Biochemist: The target is the citrate lyase acyl carrier protein from Sporomusaceae.

Its sequence is: MQKLLQPGQAGTVESNDIIITIAPANPGAGIIIELNSPVIKQYGLRITQVIQEALVSQGITDAQVHANDKGALDCTIRARLQTAVQRASAKGGI

The starting antibody Fv is: VH: QVQLVQSGAEVKKPGASVKVSCKAFGYTFTDYNIHWVRQAPGQGLEWVGWINLNNGNTRYAQKFQGRVTMTRDTSISTAYMELSRLRSDDTAVYYCARLERDRGHYLDSWGQGTMVTVSS VL: DIQMTQSPSSVSASVGDRVTIACQASQYIKNYLNWYQQRPGKAPQLLIYAASTLQSGVPSRFSGSGSGTDFTLTINSLQPEDFATYYCQQATNGRLTFGGGTKLEIK

Computed backbone of the complex, before any changes:
């Protein structure tokens, strides 16, 4: 089970990108996602599902996620999330 | 060793409220979340919500949002669930259960259940 | 919103039989799937966690398998005390979801 040690962030606010911040959550809280997106009514559930699945596949069971989407594709979401998790799991940024 | 002991059965009229208690024994109360799960007669298990016993934060199933309140009193190692504006379809056994959090999220100890009957 | 679909809803079997119960998640949950046994008139009890790990005190005739979205509980050599309802459960999104249950009736 991978442990988050600190907040980690990846992505940009540009078109077709997503900025994702992930931080540790209390044990037992689950994965809590706050999503802002211009397409939230049409794709909000899908974006949330992609984030959830990517975190679970990496063995993360408790996390606070803030995502600000500007039309990112699933592959962009996964890539930014991977980087954000890596940064959140690194002790002292090393 | 680990034991969760719930308050006794309740009979209520529609529109009333009920408050069920769950007292914990044999472990450090604030180290685990308490989940509430209910079961109507002859039906499956239905999650109501959870409370973090250290900080008091809660999360409720959407169905119960606005009608359920979960609290705790750490001085007596007791969690509470209050359900308001009761209806006949709230008739169920209400369980408290302890969430194991380090190896996954599973309910490793359950209370004996509290029957709540809502009838005219 | 992770839904757990459990099948069959009931099964009737004889002592000594092998019984298999299926559980499917609506999205990927890795191995974060748990099984509970509920005997008539009793609280549920944890049987298996992390898809395949037996809780302490659970007989070895119980086994769990699966990962991702598809999971199986197997009871080898069914005993009379195994008459119960079985539930699968996940909690990866901070909300617990139970399968609808499988009632096992012993002939």
């Amino acid at each position: 089970m991978q442990k988050l040690l600190q907040p980690g962030q990846a992505g940009t606010v540009e078109s077709n990108d997503i900025i994702i911040t992930i931080a540790p959550a209390n044990p037992g809280a689950g994965i809590i996602i706050e999503l802002n997106s211009p397409v939230i009514k049409q794709y909000g559930l899908r974006i949330t599902q992609v984030i959830q699945e990517a975190l679970v596949s990496q063995g993360i069971t408790d996390a606070q996620v803030h995502a600000n989407d500007k039309g990112a594709l699933d592959c962009t979401i996964r890539a930014r999330l991977q980087t954000a998790v890596q940064r959140a799991s690194a002790k002292g940024g090393i | 060793q680990v034991q969760l002991v719930q308050s006794g059965a309740e009979v209520k009229k529609p529109g009333a409220s009920v408050k069920v208690s769950c007292k914990a024994f044999g472990y450090t109360f604030t180290d685990y979340n308490i989940h509430w799960v209910r079961q109507a007669p002859g039906q499956g298990l239905e999650w109501v919500g959870w409370i973090n016993l250290n900080n008091g934060n809660t999360r409720y199933a959407q169905k119960f949002q606005g009608r359920v309140t979960m609290t705790r009193d750490t001085s007596i190692s007791t969690a509470y669930m209050e359900l308001s504006r009761l209806r006949s379809d709230d008739t169920a056994v209400y369980y408290c259960a302890r969430l194991e959090r380090d190896r996954g999220h599973y309910l490793d100890s359950w209370g004996q259940g509290t029957m709540v009957t809502v009838s005219s | 919103d992770i839904q757990m679909t459990q099948s069959p809803s009931s099964v009737s079997a004889s002592v000594g039989d092998r019984v298999t119960i299926a559980c499917q998640a609506s999205q990927y949950i890795k191995n974060y799937l748990n099984w509970y046994q509920q005997r008539p008139g009793k609280a549920p009890q944890l049987l298996i966690y992390a898809a395949s790990t037996l809780q302490s005190g659970v007989p070895s005739r119980f086994s769990g398998s699966g990962s991702g979205t598809d999971f199986t509980l197997t009871i080898n050599s069914l005993q009379p005390e195994d008459f119960a309802t079985y539930y699968c459960q996940q909690a990866t999104n901070g909300r617990l979801t139970f399968g609808g249950g499988t009632k096992l009736e012993i002939k």

Structural biologist: All structures and binding effects here are computed rather than measured, so they may be mistaken.

Biochemist: I number each chain sequentially, marking heavy and light with H: and L: and leaving target residues unprefixed. What happens with H:L53P + L:I29L?

Structural biologist: H:L53, in CDR-H2, has no consistent target contact, and L:I29, in CDR-L1, only grazes V56. The pair is predicted to be advantageous and becomes the template, the best design so far, on which we build. The proline likewise makes no lasting contact, and the leucine still grazes V56. The contacts don't explain the gain, and neither swap can be credited alone.

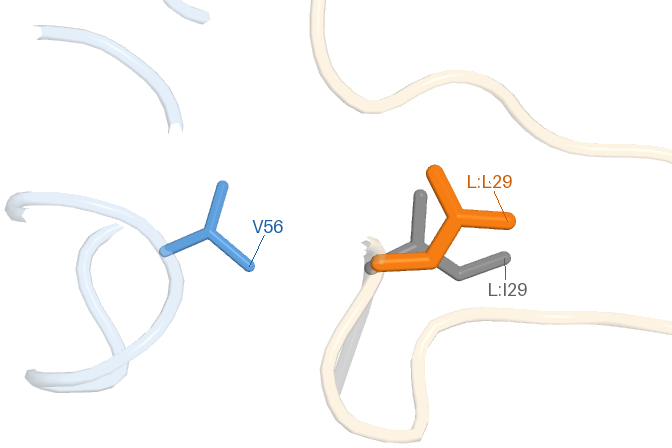
L:I29L is shown beside V56, with the old side chain gray, the new one orange and target residues blue. The close-ups each come from a single predicted structure, whose polar contacts are dashed; the text goes by what most predictions agree on, which may be fewer bonds.

Biochemist: What about L:G94S, in CDR-L3?

Structural biologist: The glycine brushes A29, G30 and I31. Serine is expected to reduce affinity sharply, and the mutant cannot be placed reliably on the target. Perhaps there is no room for a side chain, or the loop needs backbone angles that favor glycine.

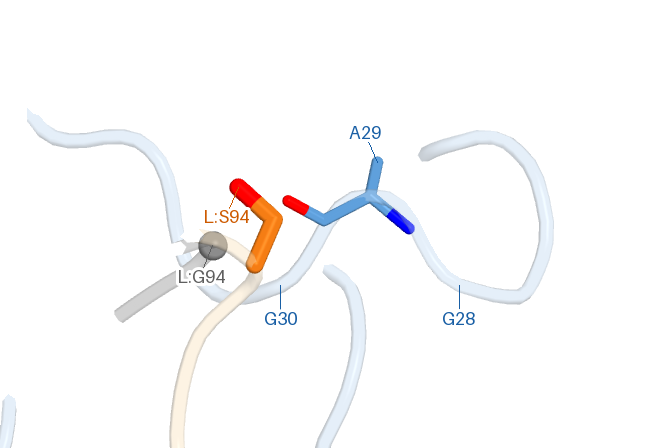
L:G94S is overlaid on the template's pose near G28, A29 and G30.

Biochemist: Back in CDR-L1, L:L29 grazes V56. How does L:L29G fare?

Structural biologist: It is far inferior to the template by the score, and no dependable binding mode emerges. Such a faint contact hardly accounts for that. This position usually points inward, so a hydrophobic side chain probably supports the loop in a way glycine cannot.

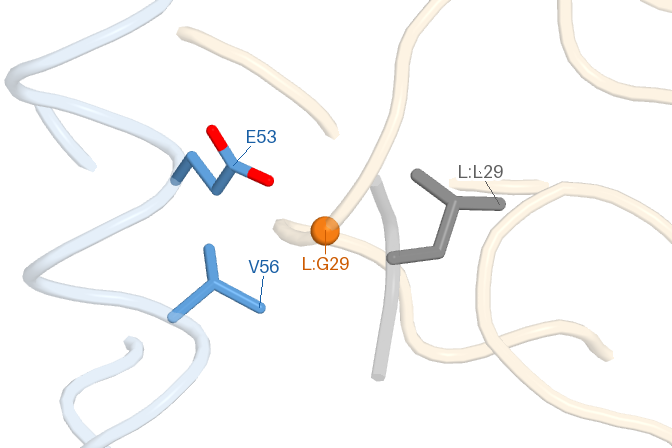
L:L29G is laid onto the template's pose with E53 and V56.

Biochemist: And H:H105T, in CDR-H3?

Structural biologist: The histidine rests against G28 and T61 and hydrogen-bonds to D62. The swap is predicted to be very damaging, leaving the complex's arrangement uncertain. Threonine is probably too short to bridge those target loop residues as the ring does.

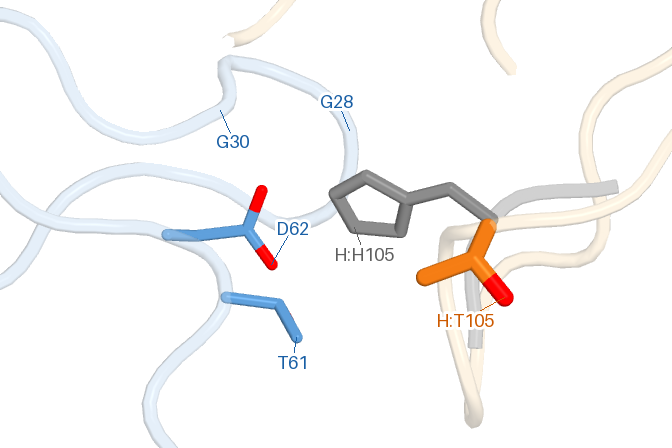
H:H105T appears with G28, G30, T61 and D62.

Biochemist: What does H:D102S do in the same loop?

Structural biologist: The aspartate makes only glancing contact with M1. Even so, serine is expected to reduce affinity greatly, with no trustworthy placement. The target contacts offer little explanation, though the carboxylate may help organize CDR-H3 itself.

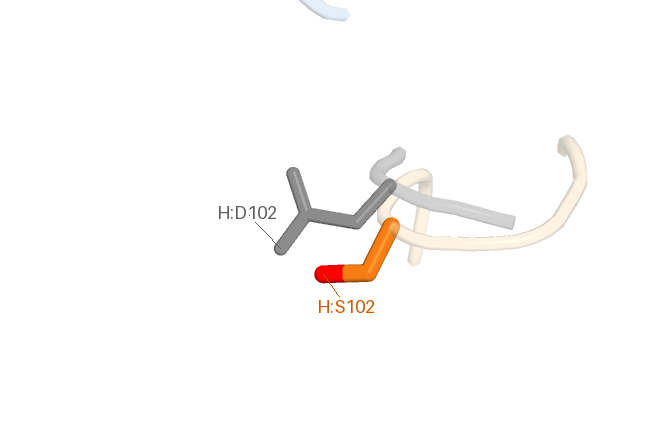
H:D102S is overlaid on the template's pose, with no target residue near enough to draw.

Biochemist: How about H:N33I, in CDR-H1?

Structural biologist: The asparagine hydrogen-bonds to the backbone of G28. By the score, this mutant is much inferior, and its docking is unresolved. Isoleucine cannot make that bond, but shape may matter more, since a side chain that branches next to its backbone could fit poorly against this target loop.

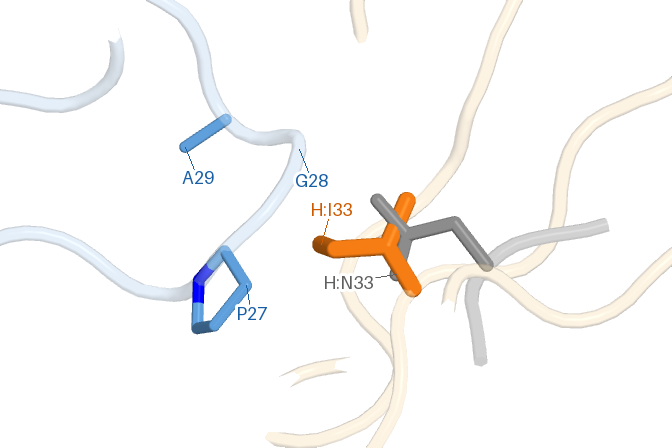
H:N33I is shown alongside P27, G28 and A29.

Biochemist: What comes of L:Y32M?

Structural biologist: This CDR-L1 tyrosine lies against V56 and T61. Methionine is predicted to be severely damaging, and no convincing complex results. A flexible chain probably cannot replace the broad, rigid ring where the target's helix gives way to a loop.

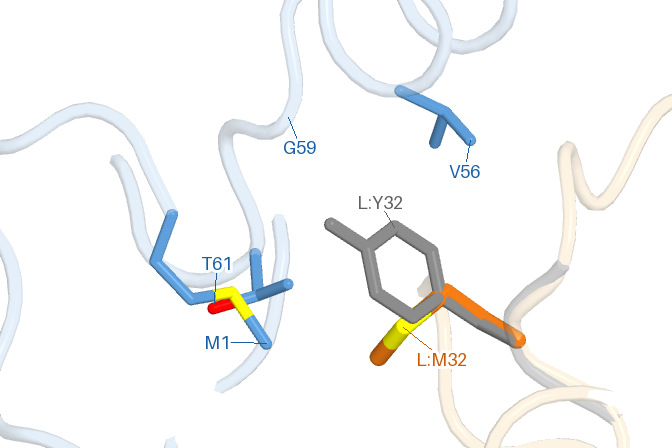
L:Y32M is laid onto the template's pose with M1, V56, G59 and T61.

Biochemist: Consider L:T92S, in CDR-L3. What does the threonine touch?

Structural biologist: It shares a backbone-to-backbone hydrogen bond with I31, hydrogen-bonds to Q52 and leans on V56. Serine is expected to reduce affinity steeply, and its contacts cannot be assigned reliably. It keeps the hydroxyl but lacks the methyl, which suggests that the branched shape matters.

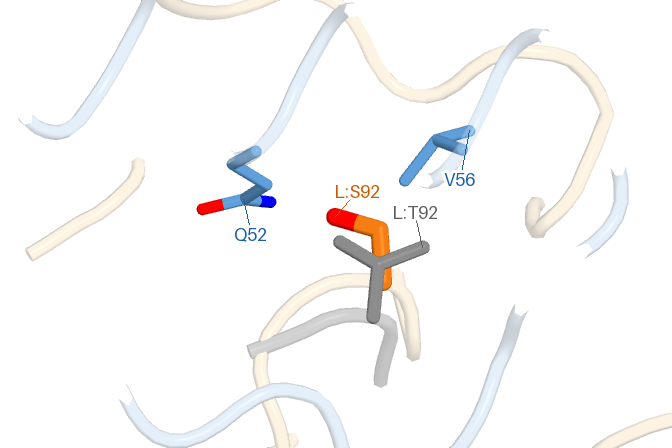
L:T92S is overlaid on the template's pose beside Q52 and V56.

Biochemist: And L:T92V, starting from those same contacts with I31, Q52 and V56?

Structural biologist: That mutant is superior by the score and becomes the template. Valine keeps the backbone bond to I31 and the packing against V56. Its position no longer bonds to Q52, which gains a hydrogen bond from L:Q27 instead. Taken with serine, this implies that a compact branched side chain beside the nonpolar V56 counts for more than a hydroxyl.

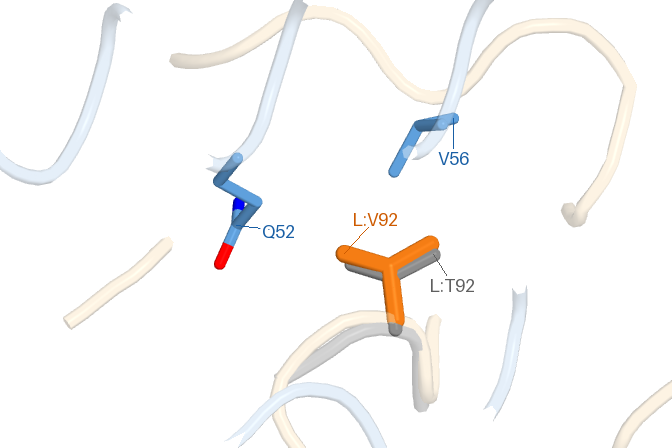
L:T92V is shown with Q52 and V56.

Biochemist: Returning to CDR-H3, how does H:L99T compare?

Structural biologist: The leucine sits against G28. Threonine is predicted to be highly damaging, with no well-defined pose. A target glycine lets a partner come close to the backbone, and the shorter, more polar threonine may leave that surface uncovered.

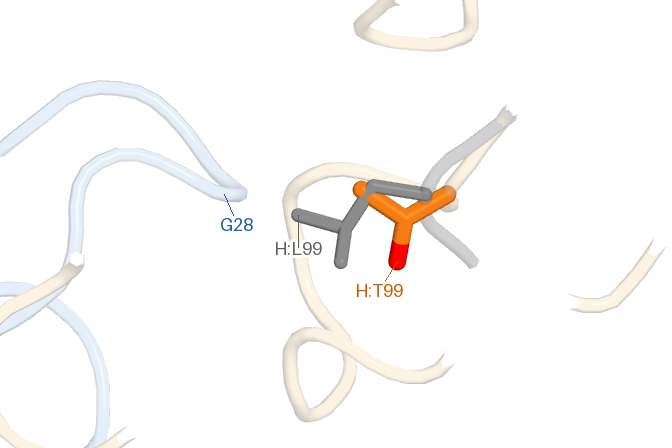
H:L99T is laid onto the template's pose next to G28.

Biochemist: What if that leucine against G28 is changed by H:L99K?

Structural biologist: This is also far inferior by the score, and its placement is doubtful. Lysine has the reach but may bury a charge without a partner. Both swaps point to a need for nonpolar bulk here.

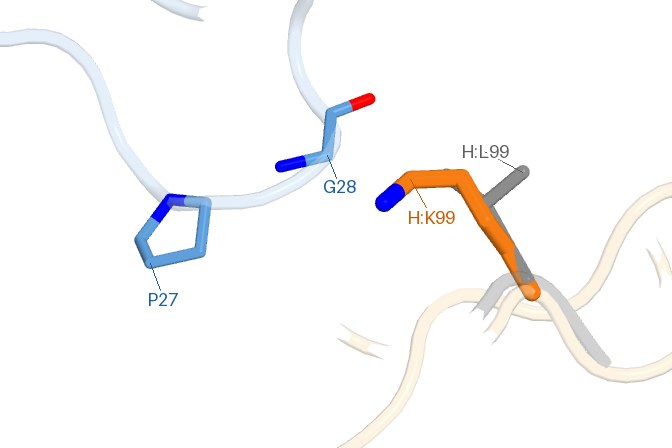
H:L99K is overlaid on the template's pose near P27 and G28.

Biochemist: What is the effect of L:Q27S, in CDR-L1?

Structural biologist: In the template, the glutamine packs against Q49 and hydrogen-bonds to Q52 on the target's helix. Serine is expected to enhance affinity, so it joins the template. It only skims those residues, so the contacts don't explain the improvement. Possibly, holding a long, flexible polar side chain in place costs more than its interactions return.

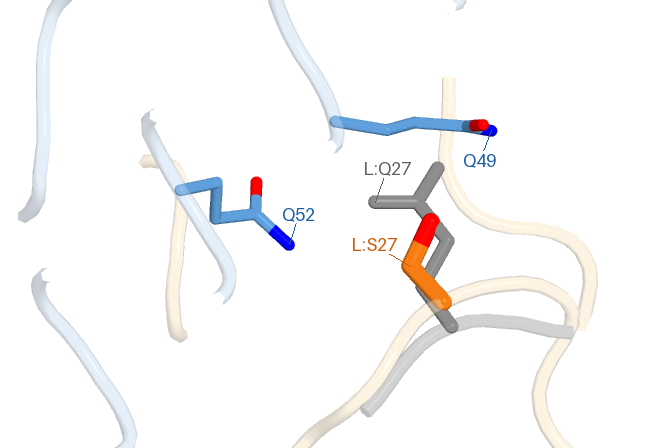
L:Q27S appears beside Q49 and Q52.

Biochemist: And H:R103K?

Structural biologist: This CDR-H3 arginine has no persistent contact with the target. The swap is predicted to be advantageous and is carried into the template. Lysine has no such contact either, so the interface gives no direct reason. An effect on the loop's conformation is one possibility.

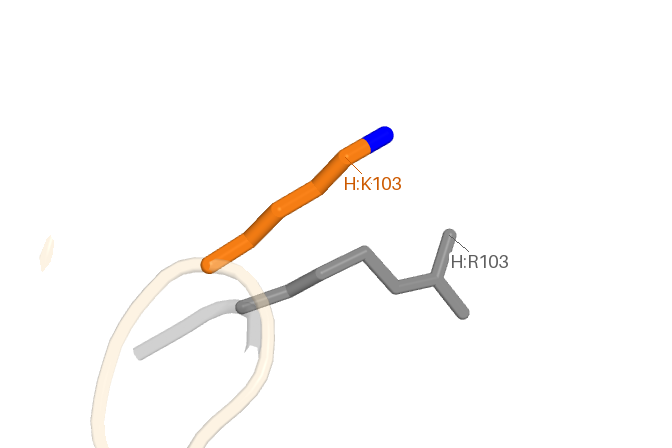
H:R103K is shown with no target residue close enough to include.

Biochemist: How does H:W50I turn out, in CDR-H2?

Structural biologist: The tryptophan presses against A29. A large reduction in affinity is expected with isoleucine, and the binding geometry becomes unclear. Hydrophobicity alone seems insufficient. The big ring may fill space and brace neighboring antibody loops as well as meeting A29.

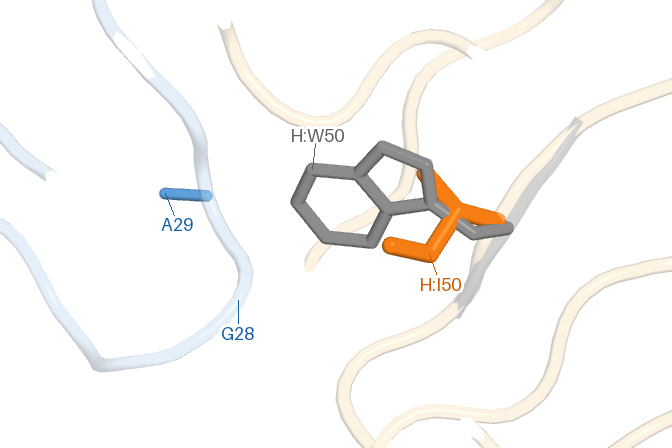
H:W50I is laid onto the template's pose with G28 and A29.

Biochemist: H:H105 still touches G28 and T61 and bonds to D62. What about H:H105Q?

Structural biologist: Glutamine is predicted to be strongly damaging, and it yields no credible pose. It has similar reach and can form hydrogen bonds, so together with threonine it suggests that histidine's flat ring and bonding geometry are what suit this spot.

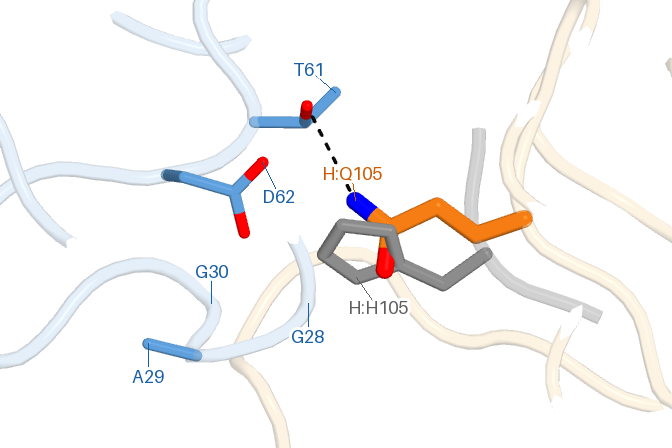
H:H105Q is shown among G28, A29, G30, T61 and D62.

Biochemist: What happens with H:N33F + H:R101S?

Structural biologist: H:N33 bonds to the G28 backbone, and H:R101, in CDR-H3, rests on P27. The pair is predicted to be tolerated, about level with the template, which stays unchanged. Phenylalanine lies against G28 and A29, and serine still meets P27. H:W50 loses its contact with A29, while L:S27 and the backbone of L:Y28 gain hydrogen bonds to E53. Aromatic packing may offset the lost G28 bond in a way isoleucine cannot, but the two swaps' effects cannot be separated.

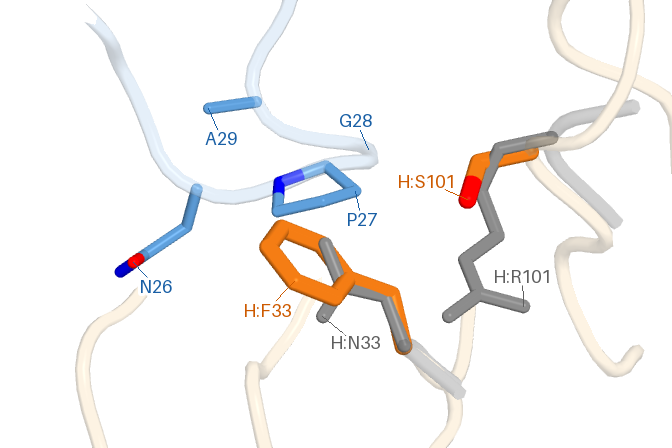
H:N33F + H:R101S is shown with N26, P27, G28 and A29.

Biochemist: Which design ranks highest overall?

Structural biologist: The template carrying H:L53P + H:R103K + L:Q27S + L:I29L + L:T92V. It is far superior to the start by the score, and its interface is predicted with confidence.

Its sequence is: VH: QVQLVQSGAEVKKPGASVKVSCKAFGYTFTDYNIHWVRQAPGQGLEWVGWINPNNGNTRYAQKFQGRVTMTRDTSISTAYMELSRLRSDDTAVYYCARLERDKGHYLDSWGQGTMVTVSS VL: DIQMTQSPSSVSASVGDRVTIACQASSYLKNYLNWYQQRPGKAPQLLIYAASTLQSGVPSRFSGSGSGTDFTLTINSLQPEDFATYYCQQAVNGRLTFGGGTKLEIK

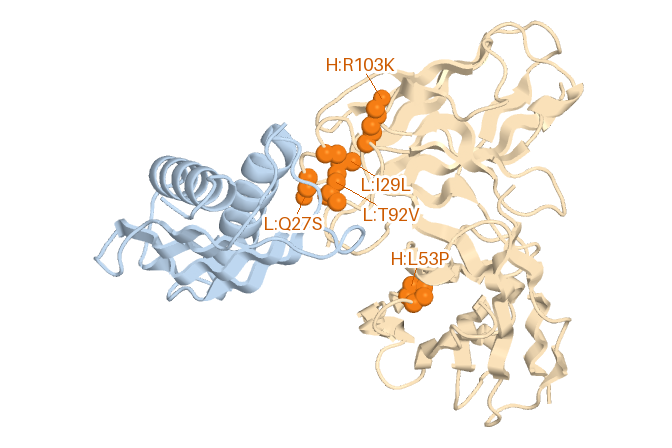
The whole final complex has the target in pale blue and the binder in pale orange, with side chains that differ from the start as orange spheres.

Biochemist: So what does this target want from a binder?

Structural biologist: The predictions favor a close fit around the loop from P27 to A29. That means nonpolar leucine at H:99 against G28, a large aromatic at H:50 by A29, and histidine at H:105 linking G28 with T61 and D62. H:N33 bonds to the G28 backbone and H:R101 covers P27, though phenylalanine and serine are tolerated there as a pair.

Around V56 on the helix, they favor packing from L:Y28, L:K30 and the ring of L:Y32, although only the last is probed by a swap. At L:92, whose backbone bonds to I31, a small branched hydrophobic residue does best. Serine is preferred to glutamine at L:27, and lysine to arginine at H:103.

They argue against trading away the rings at H:50, H:105 or L:32, putting a polar or charged residue at H:99, or using isoleucine at H:33 or serine at L:92. They also favor keeping glycine at L:94, hydrophobic bulk at L:29 and aspartate at H:102, even though these residues scarcely touch the target.